# Reshaping an antibody against a bacterial transposase

The starting design is an antibody Fv that sits across a mostly helical, polar face of an IS200/IS605 family transposase.

Target: MPHRSFSKIYLHITWHTKENRPLIDQKSLKSLQQLVRIRCEIEREVQFITFGGYQNYVHLAVKIPPTLNISKWIGEIKGYTSHELTTRTQTKQFSWQEGYGVVSFSSRDFNMIVNYVENQEEHHQSNNLFDNLEKITE

Starting design: VH: EVQLQESGPGLVKPSQSLSLTCTVTGYSITGWFEWNWLRQLPGNKLEWMGYITTSGDTEYNPSLKRRISITRDTSKNQFFLQLNSVTTEDTATYYCARSRVSLHNYFKYWGQGTSVTVSS VL: DIQMTQTTSSLSASLGDRVTISCRASQDIDSMLNWYQQKPDGTVKLLIYYAQVLKSGVPSRFSGSGSGTDYSLTISNLDQDDIATYFCQQGYTEPYTFGGGTKLEIK

In silico complex, binder last:
Amino acid sequence: MPHRSFSKIYLHITWHTKENRPLIDQKSLKSLQQLVRIRCEIEREVQFITFGGYQNYVHLAVKIPPTLNISKWIGEIKGYTSHELTTRTQTKQFSWQEGYGVVSFSSRDFNMIVNYVENQEEHHQSNNLFDNLEKITE
Amino acid sequence: EVQLQESGPGLVKPSQSLSLTCTVTGYSITGWFEWNWLRQLPGNKLEWMGYITTSGDTEYNPSLKRRISITRDTSKNQFFLQLNSVTTEDTATYYCARSRVSLHNYFKYWGQGTSVTVSS
Amino acid sequence: DIQMTQTTSSLSASLGDRVTISCRASQDIDSMLNWYQQKPDGTVKLLIYYAQVLKSGVPSRFSGSGSGTDYSLTISNLDQDDIATYFCQQGYTEPYTFGGGTKLEIK
């Protein structure tokens, strides 16, 4: 029998390239956005919001269902994107660093989070980084 | 703060080439953005013309692809529009603009625009 | 090419009013819809991207909504500074295309 539950879970997720090496260029960033969006669309009740990044890291904003195994799902995204990016660019040096950062955010902060993710290049150059969104470790 | 400014002749004769310069200040054009040309034709018809990327790759509107060229001079932090074989239908206000490298395109910063008339 | 349609070419309203400007895409653009303000002097500014996200610094009296093919821009508490032409633009696929604009006048 179906059950009705209310759920509104927004996540900001970040992860880095292996050893923070600058492995992402403009073409691969665009490819990564496409690949991540595909993985979000495949997963039931996940809603892609936005994706951004810089030379050595990426940020993802999504809405998720409460039943999602977050750590497993992020691992699948990282494995899929690493494989597909290597295949598309014919490079064997692209890999992700182990680990990720996840922070929830409210709908009140939606615009602020999307602006932050969409403008990573500007935020990095202006030294305008939000510490709570950049965390990967305690 | 990023600023873009268009410059070039305001009058061009039919069959000649239109050449415009976009001068960028506050950010390097070798940064991670797409550097666009747009125009507004009579009747409020805004048209995306094309862009050049950090790596020098270009993408053009198919309607203009045989006549358009976008180039850059990174030492002057400028990028250029050349539109060949112009007609009076190319009379417009021309804008340069910066967009993010993304599947979700939007033009965050615009120049002030420069009016170009194609007339004999 | 994706055709963007703004069926209303001009609106007239009073200071303090709320107005809504509509935009329709010829196909689903997955909320990749942007709104621009063009002042009478020809300067253009981004207001909203991704259908509903306000660009930093844009007053909260501007809001966007919609999905699929139907989108709208709402301006609340109209101010004299809002006299402009408003354009929608799809950022979903090249060539990126614009609506025909909606001119807002304050009576």

The structures and binding effects described here are computed, not measured. Antibody residues are marked HC (heavy chain) or LC (light chain), and all others are the target's. Numbering runs sequentially along each chain.

HC Trp32 rests against Ile24, Asp25, Gln26, Leu29 and Tyr54. CDR-H3 reaches from Gln26, Lys30 and Gln33 to Glu118 and Glu122, while CDR-L2 lies along Asn111, Val114 and Asn115. Each trial modifies the baseline, the best design so far.

## Trial 1: The base of CDR-H3

HC Lys108Arg/Tyr109Lys is predicted to leave binding about the same, so the baseline stays. HC Arg108 trades the lysine's salt bridge with Glu122 for a hydrogen bond to Asn115, while keeping the one to Asn119. HC Tyr109 only grazed Glu122, so little is lost when its replacement makes no steady contact.

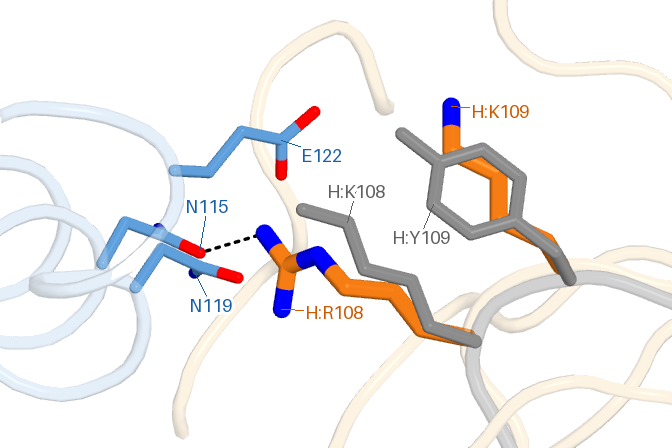
HC Lys108Arg/Tyr109Lys near Asn115, Asn119 and Glu122, with old side chains gray, new ones orange and target residues blue. The close-ups each come from a single predicted structure, whose polar contacts are dashed; some don't hold up in repeat predictions, and the text doesn't count them.

## Trial 2: Both chains

HC Tyr51Arg/Tyr106Leu/Lys108Pro with LC Val53Asn is predicted to bind far worse, and no reliable complex emerges. Leucine cannot reproduce HC Tyr106's hydrogen bond to Glu118, and proline removes HC Lys108's charge. LC Val53, which lay against Asn111 and Val114, turns polar, and HC Arg51 could repel Lys30. Any of these might contribute.

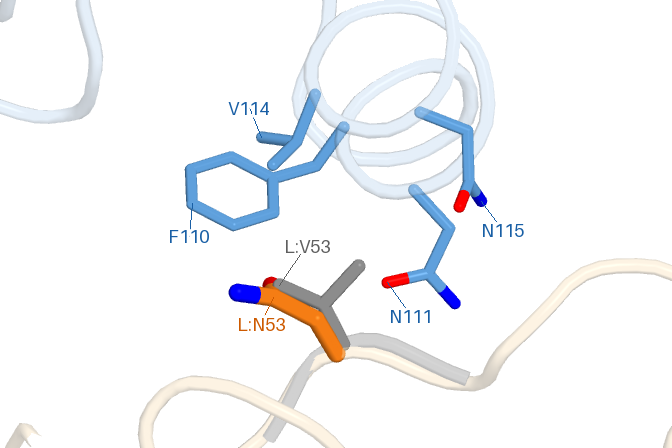
LC Val53Asn laid onto the earlier pose, beside Phe110, Asn111, Val114 and Asn115.

## Trial 3: Around Gln26 and Phe110

For HC Tyr27Leu/Thr54Lys/Val101Glu with LC Gln52Ile, the predicted effect is neutral, and the baseline holds. HC Lys54 gives up the threonine's hydrogen bonds to Gln26, but HC Glu101 forms one. HC Leu27 meets Glu122 instead of Gln125, and LC Ile52 settles against Phe110. Gains and losses appear to cancel.

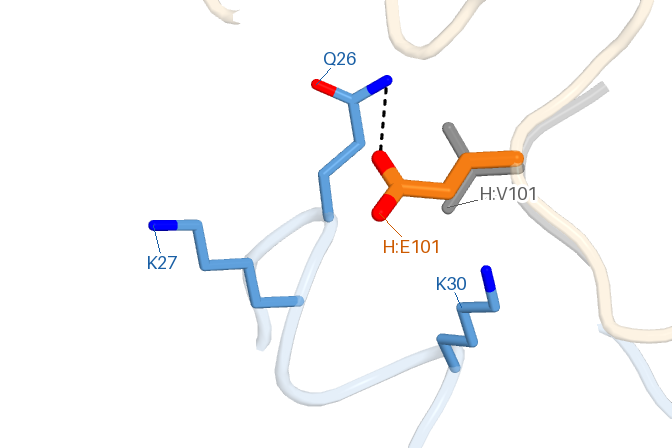
HC Val101Glu with Gln26, Lys27 and Lys30.

## Trial 4: CDR-H1, CDR-L1 and CDR-L2

The predicted effect of HC Tyr27Ile with LC Asp30Thr/Val53Gly is strongly negative, leaving the binding mode uncertain. Threonine lacks the charge that paired LC Asp30 with Arg37, and glycine strips away LC Val53's cover over Val114. HC Tyr27 had accepted leucine in trial 3, so the light chain substitutions seem likelier causes.

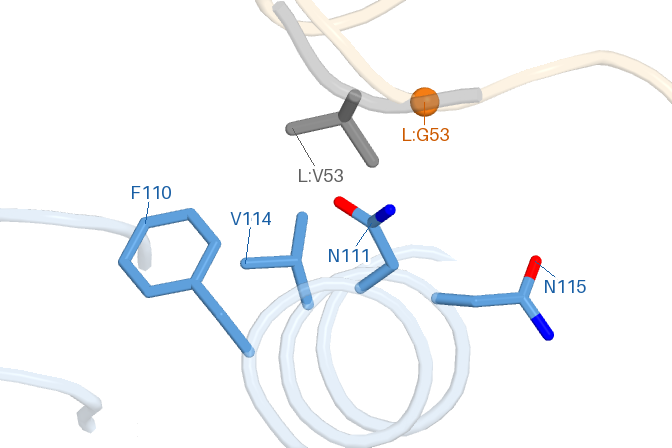
LC Val53Gly with Phe110, Asn111, Val114 and Asn115.

## Trial 5: Acids in CDR-H3

HC Arg98Glu/Ser102Asp is predicted to bind much worse, with no dependable placement on the target. HC Arg98 formed a salt bridge with Glu122, and HC Ser102 hydrogen bonded to Gln33. Both become acidic in a loop facing Glu118 and Glu122, making repulsion a plausible explanation.

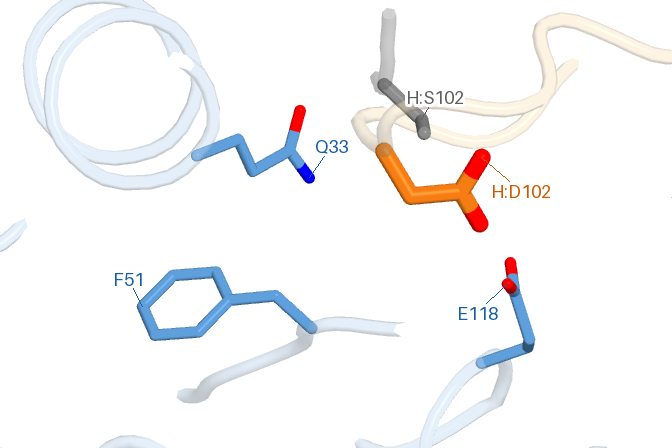
HC Ser102Asp with Gln33, Phe51 and Glu118.

## Trial 6: Across the heavy chain loops

With HC Tyr27Lys/Ser55Arg/Arg98Gly/Val101Phe, predicted binding is far worse and the model cannot settle on a complex. Glycine removes HC Arg98's bridge to Glu122, and HC Arg55 adds positive charge near Lys27. Phenylalanine may also be too bulky where HC Val101 fitted against Gln26 and Lys30.

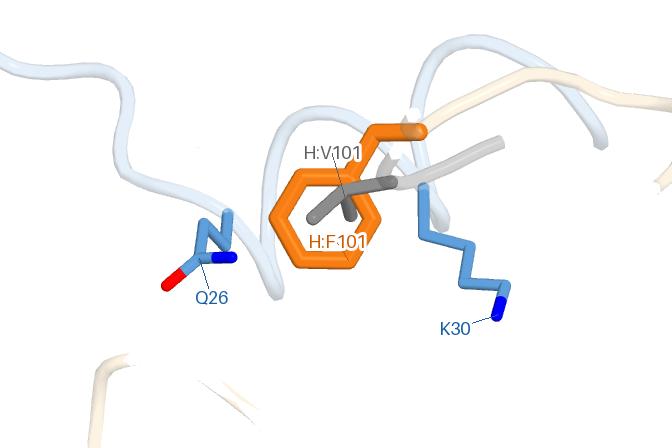
HC Val101Phe with Gln26 and Lys30.

## Trial 7: CDR-H2 and the CDR-H3 tip

HC Asp57Tyr/Leu103Thr has a large negative predicted effect and yields no trustworthy structure. Tyrosine cannot replace HC Asp57's salt bridge with Lys27. Threonine is shorter and more polar than HC Leu103, which lay along Gln33 and Gln34. Either loss could matter.

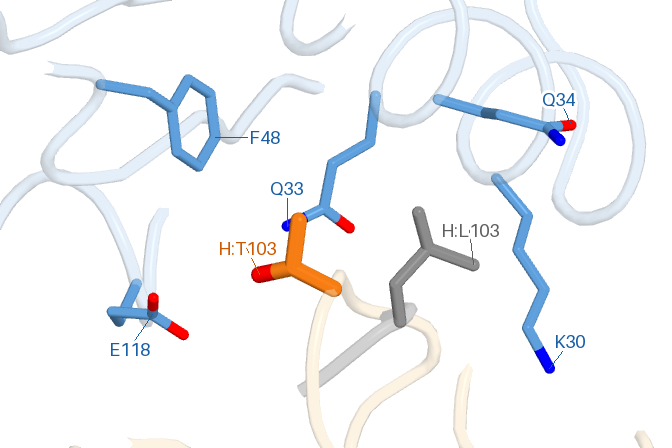
HC Leu103Thr laid onto the earlier pose, with Lys30, Gln33, Gln34, Phe48 and Glu118.

## Trial 8: Facing Gln33 and Glu118

HC Ser102Ala/Tyr106Arg with LC Ser56Leu is predicted to bind worse. HC Ala102 has no hydroxyl for Gln33. Yet HC Arg106 turns the tyrosine's hydrogen bond with Glu118 into a salt bridge, and LC Leu56 gains contact with Asn115. The lost hydroxyl may outweigh these gains, but the contacts do not settle it.

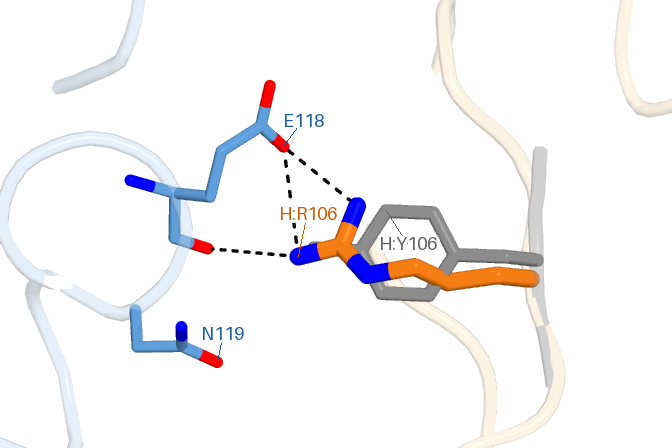
HC Tyr106Arg with Glu118 and Asn119.

## Trial 9: Charged heavy chain residues

HC Glu34Tyr/Lys108Ser makes little predicted difference, and the starting design remains the baseline. HC Tyr34 merely brushes Lys30, where the glutamate made a salt bridge, and HC Ser108 lets go of Asn119 and Glu122. These charge pairs look dispensable, perhaps because water competes well for them.

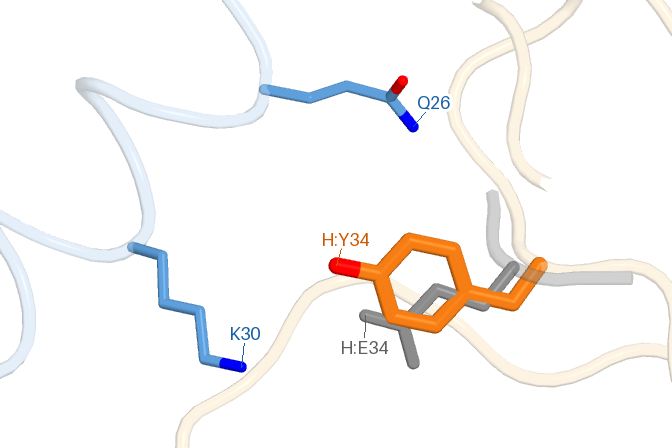
HC Glu34Tyr with Gln26 and Lys30.

## Trial 10: Position 55 in each chain

HC Ser55Asp with LC Lys55Tyr is predicted to bind better and becomes the baseline. Contacts explain little: HC Asp55 skims Lys27 rather than Gln26, and LC Tyr55 stays marginal at Asn115. Elsewhere, HC Arg100 gains a salt bridge with Glu121 while HC Glu34 loses its bridge with Lys30. An acid near Lys27 might help through longer-range attraction.

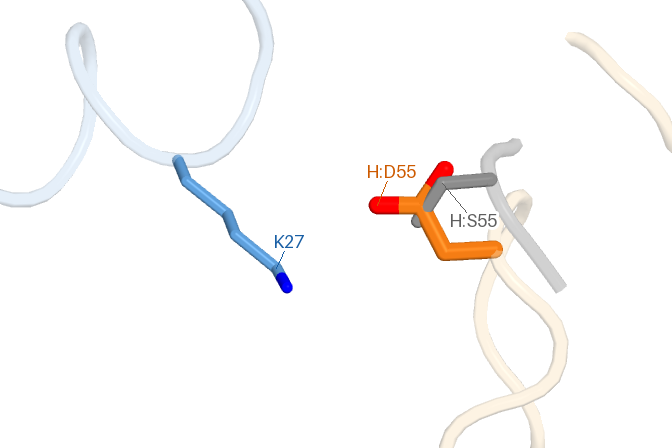
HC Ser55Asp beside Lys27.

## Trial 11: A ring swap and its neighbors

The predicted effect of HC Leu103Phe with LC Tyr50Phe/Tyr55Asp is negative. HC Phe103 keeps its backbone bond to Gln33, but its ring lies on Phe48 and Thr50 instead of Gln33 and Gln34. LC Phe50 gains packing on Thr50, Val114 and Glu118, while LC Asp55 remains peripheral. Displacement at the CDR-H3 tip, or another acid near Glu118, could offset that packing.

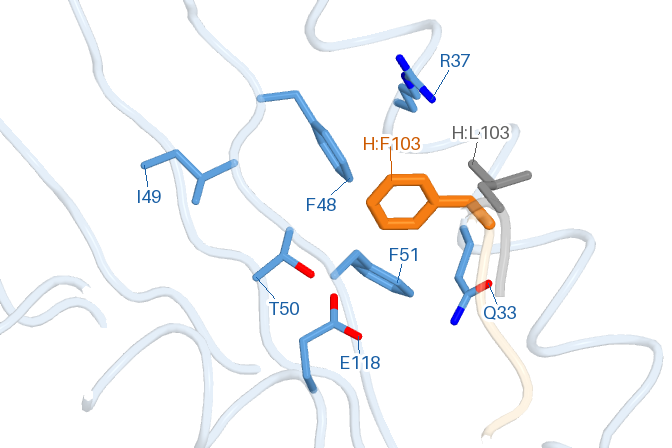
HC Leu103Phe with Gln33, Arg37, Phe48, Thr50 and Glu118.

## Trial 12: Between Gln26 and Glu118

HC Phe33Lys/Thr54Ser/Arg100Pro is predicted to bind better, and all three substitutions carry forward. HC Lys33 trades packing on Glu121 and Glu122 for hydrogen bonds to Asn119 and, through its backbone, Gln26. HC Ser54 adds a backbone bond to Gln26.

HC Pro100 surrenders the arginine's salt bridges with Glu118 and Glu121 but still rests on Glu118. HC Ser102 now bonds to Glu118, and HC Val101 takes over the backbone bond to Gln33 from HC Leu103. Proline may stiffen the loop in a useful shape, though its share is not isolated.

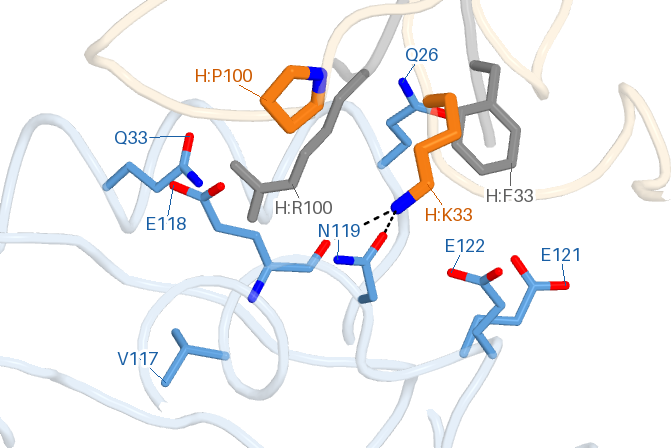
HC Phe33Lys/Arg100Pro with Gln26, Gln33, Glu118, Asn119, Glu121 and Glu122.

## Trial 13: The edges of the site

Predicted binding is essentially unchanged by HC Tyr27His/Arg98Thr with LC Asp30Glu, so they are not kept. HC His27 hydrogen bonds to Glu121. The longer LC Glu30 reaches Arg37 but also approaches the like-charged Glu41. HC Arg98 was only grazing Glu122 in this baseline, which may be why threonine is tolerated.

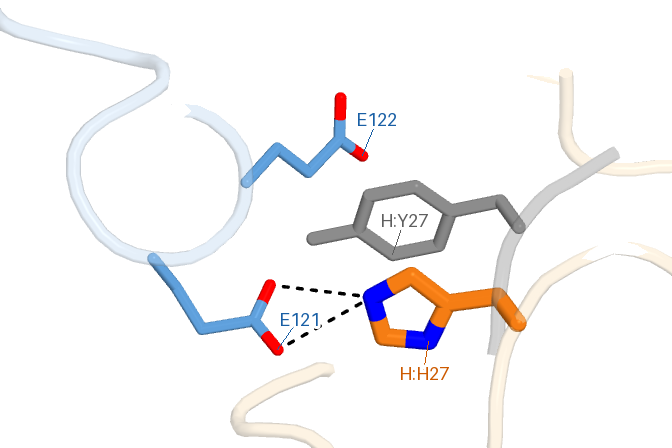
HC Tyr27His with Glu121 and Glu122.

## Trial 14: CDR-H1 and the CDR-H3 base

HC Trp32Met/Lys108Ser is predicted to bind about as well as the baseline, which stays. HC Met32 retains Asp25, Gln26 and Tyr54 but covers less than the tryptophan, losing Ile24, Leu29 and Gln55. HC Lys108 already had no steady partner. The large ring appears not to be essential.

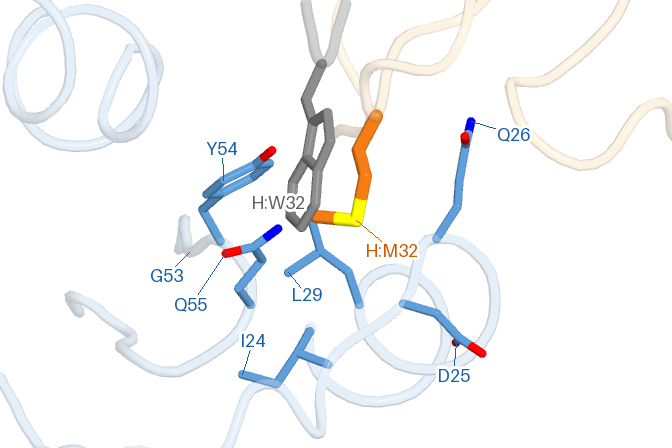
HC Trp32Met with Ile24, Asp25, Gln26, Leu29, Tyr54 and Gln55.

## Trial 15: Smaller side chains

For HC Trp32Leu/Thr53Ser/Tyr106Leu, the predicted effect is sharply negative, with no convincing docked arrangement. Branched leucine may fit the Leu29 and Tyr54 patch less well than flexible methionine, and serine trims HC Thr53's contact with Gln26. As in trial 2, HC Tyr106 loses the hydroxyl that bonded to Glu118, making it a recurring suspect.

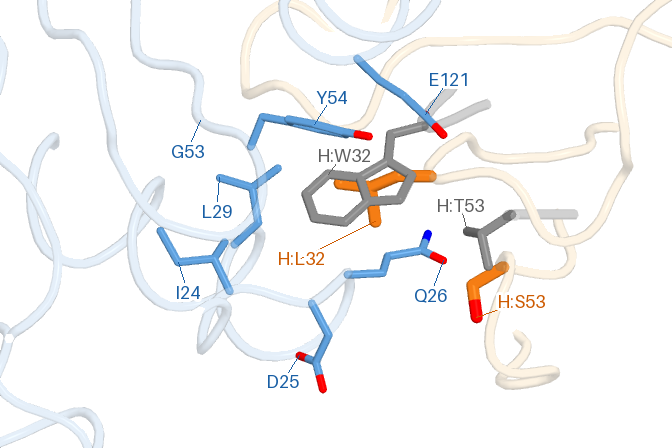
HC Trp32Leu/Thr53Ser with Ile24, Asp25, Gln26, Leu29, Tyr54 and Glu121.

## Trial 16: CDR-H1, CDR-H3 and CDR-L2

HC Trp32Met/His104Asn/Lys108Ser with LC Gln52Lys is predicted to bind better, giving a new baseline. Here HC Met32 keeps Ile24 and Leu29 as well as Asp25, Gln26 and Tyr54, and LC Tyr49 shifts its hydrogen bond from Asn111 to Asn115.

Only HC His104Asn and LC Gln52Lys separate this design from trial 14, so one or both presumably supply the gain. The effect may be indirect, since HC Asn104 has no steady contact and LC Lys52 only skims Asn111.

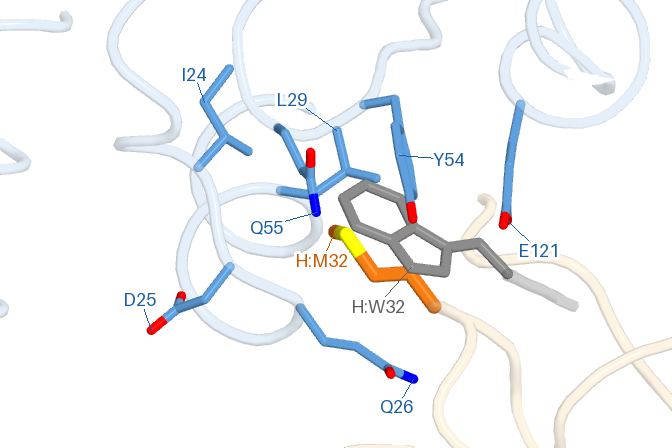
HC Trp32Met with Ile24, Asp25, Gln26, Leu29, Tyr54, Gln55 and Glu121.

## Trial 17: Beside the Gln26 helix

HC Lys33Gly/Val101Trp is predicted to bind far worse, and the complex becomes uncertain. HC Val101 nestled against Gln26, Leu29 and Lys30, where tryptophan probably lacks room, echoing the phenylalanine of trial 6. Glycine could also loosen the HC Lys33 backbone that bonded to Gln26.

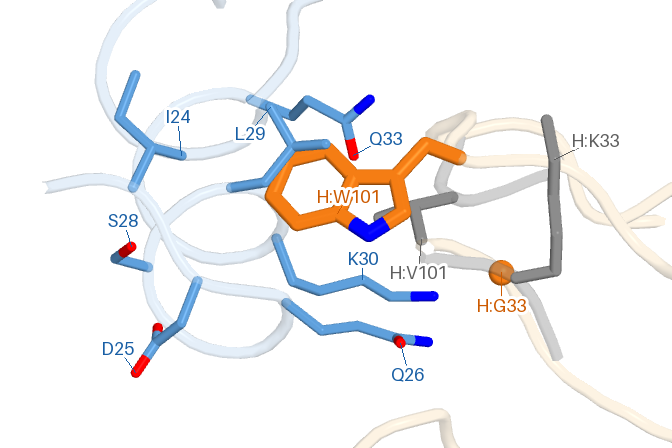
HC Lys33Gly/Val101Trp laid onto the earlier pose, with Gln26, Leu29, Lys30 and Gln33.

## What this target wants

The best design comes from trial 16 and includes the substitutions of trials 10 and 12. It is predicted to bind far better than the start, with a confidently modelled interface.

Final design: VH: EVQLQESGPGLVKPSQSLSLTCTVTGYSITGMKEWNWLRQLPGNKLEWMGYITSDGDTEYNPSLKRRISITRDTSKNQFFLQLNSVTTEDTATYYCARSPVSLNNYFSYWGQGTSVTVSS VL: DIQMTQTTSSLSASLGDRVTISCRASQDIDSMLNWYQQKPDGTVKLLIYYAKVLYSGVPSRFSGSGSGTDYSLTISNLDQDDIATYFCQQGYTEPYTFGGGTKLEIK

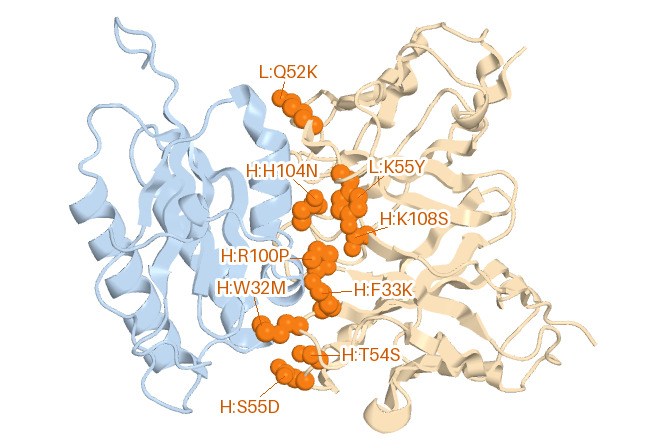
The final complex, with the target pale blue, the binder pale orange and side chains that differ from the start as orange spheres.

The predictions favor a close fit around Gln26. Methionine or tryptophan at HC 32 covers Leu29 and Tyr54, a small hydroxyl residue at HC 54 bonds to Gln26, and HC Val101 fits against the helix. Nearby, HC Leu103 lines Gln33 and Gln34, and acids at HC 55 and HC 57 face Lys27.

On the other side, they favor hydroxyls for Glu118, from HC Ser102, HC Tyr106 and LC Tyr50, with proline accommodated at HC 100. LC Tyr49 and LC Val53 provide nonpolar cover for Val114. The salt bridges from HC 34, HC 100 and HC 108 appear optional.

Most substitutions were tested in groups, so the cautions are inferences. The predictions argue against aromatic bulk at HC 101, acids at HC 98 and HC 102, replacing HC Leu103 or HC Tyr106, and a polar or absent side chain at LC 53.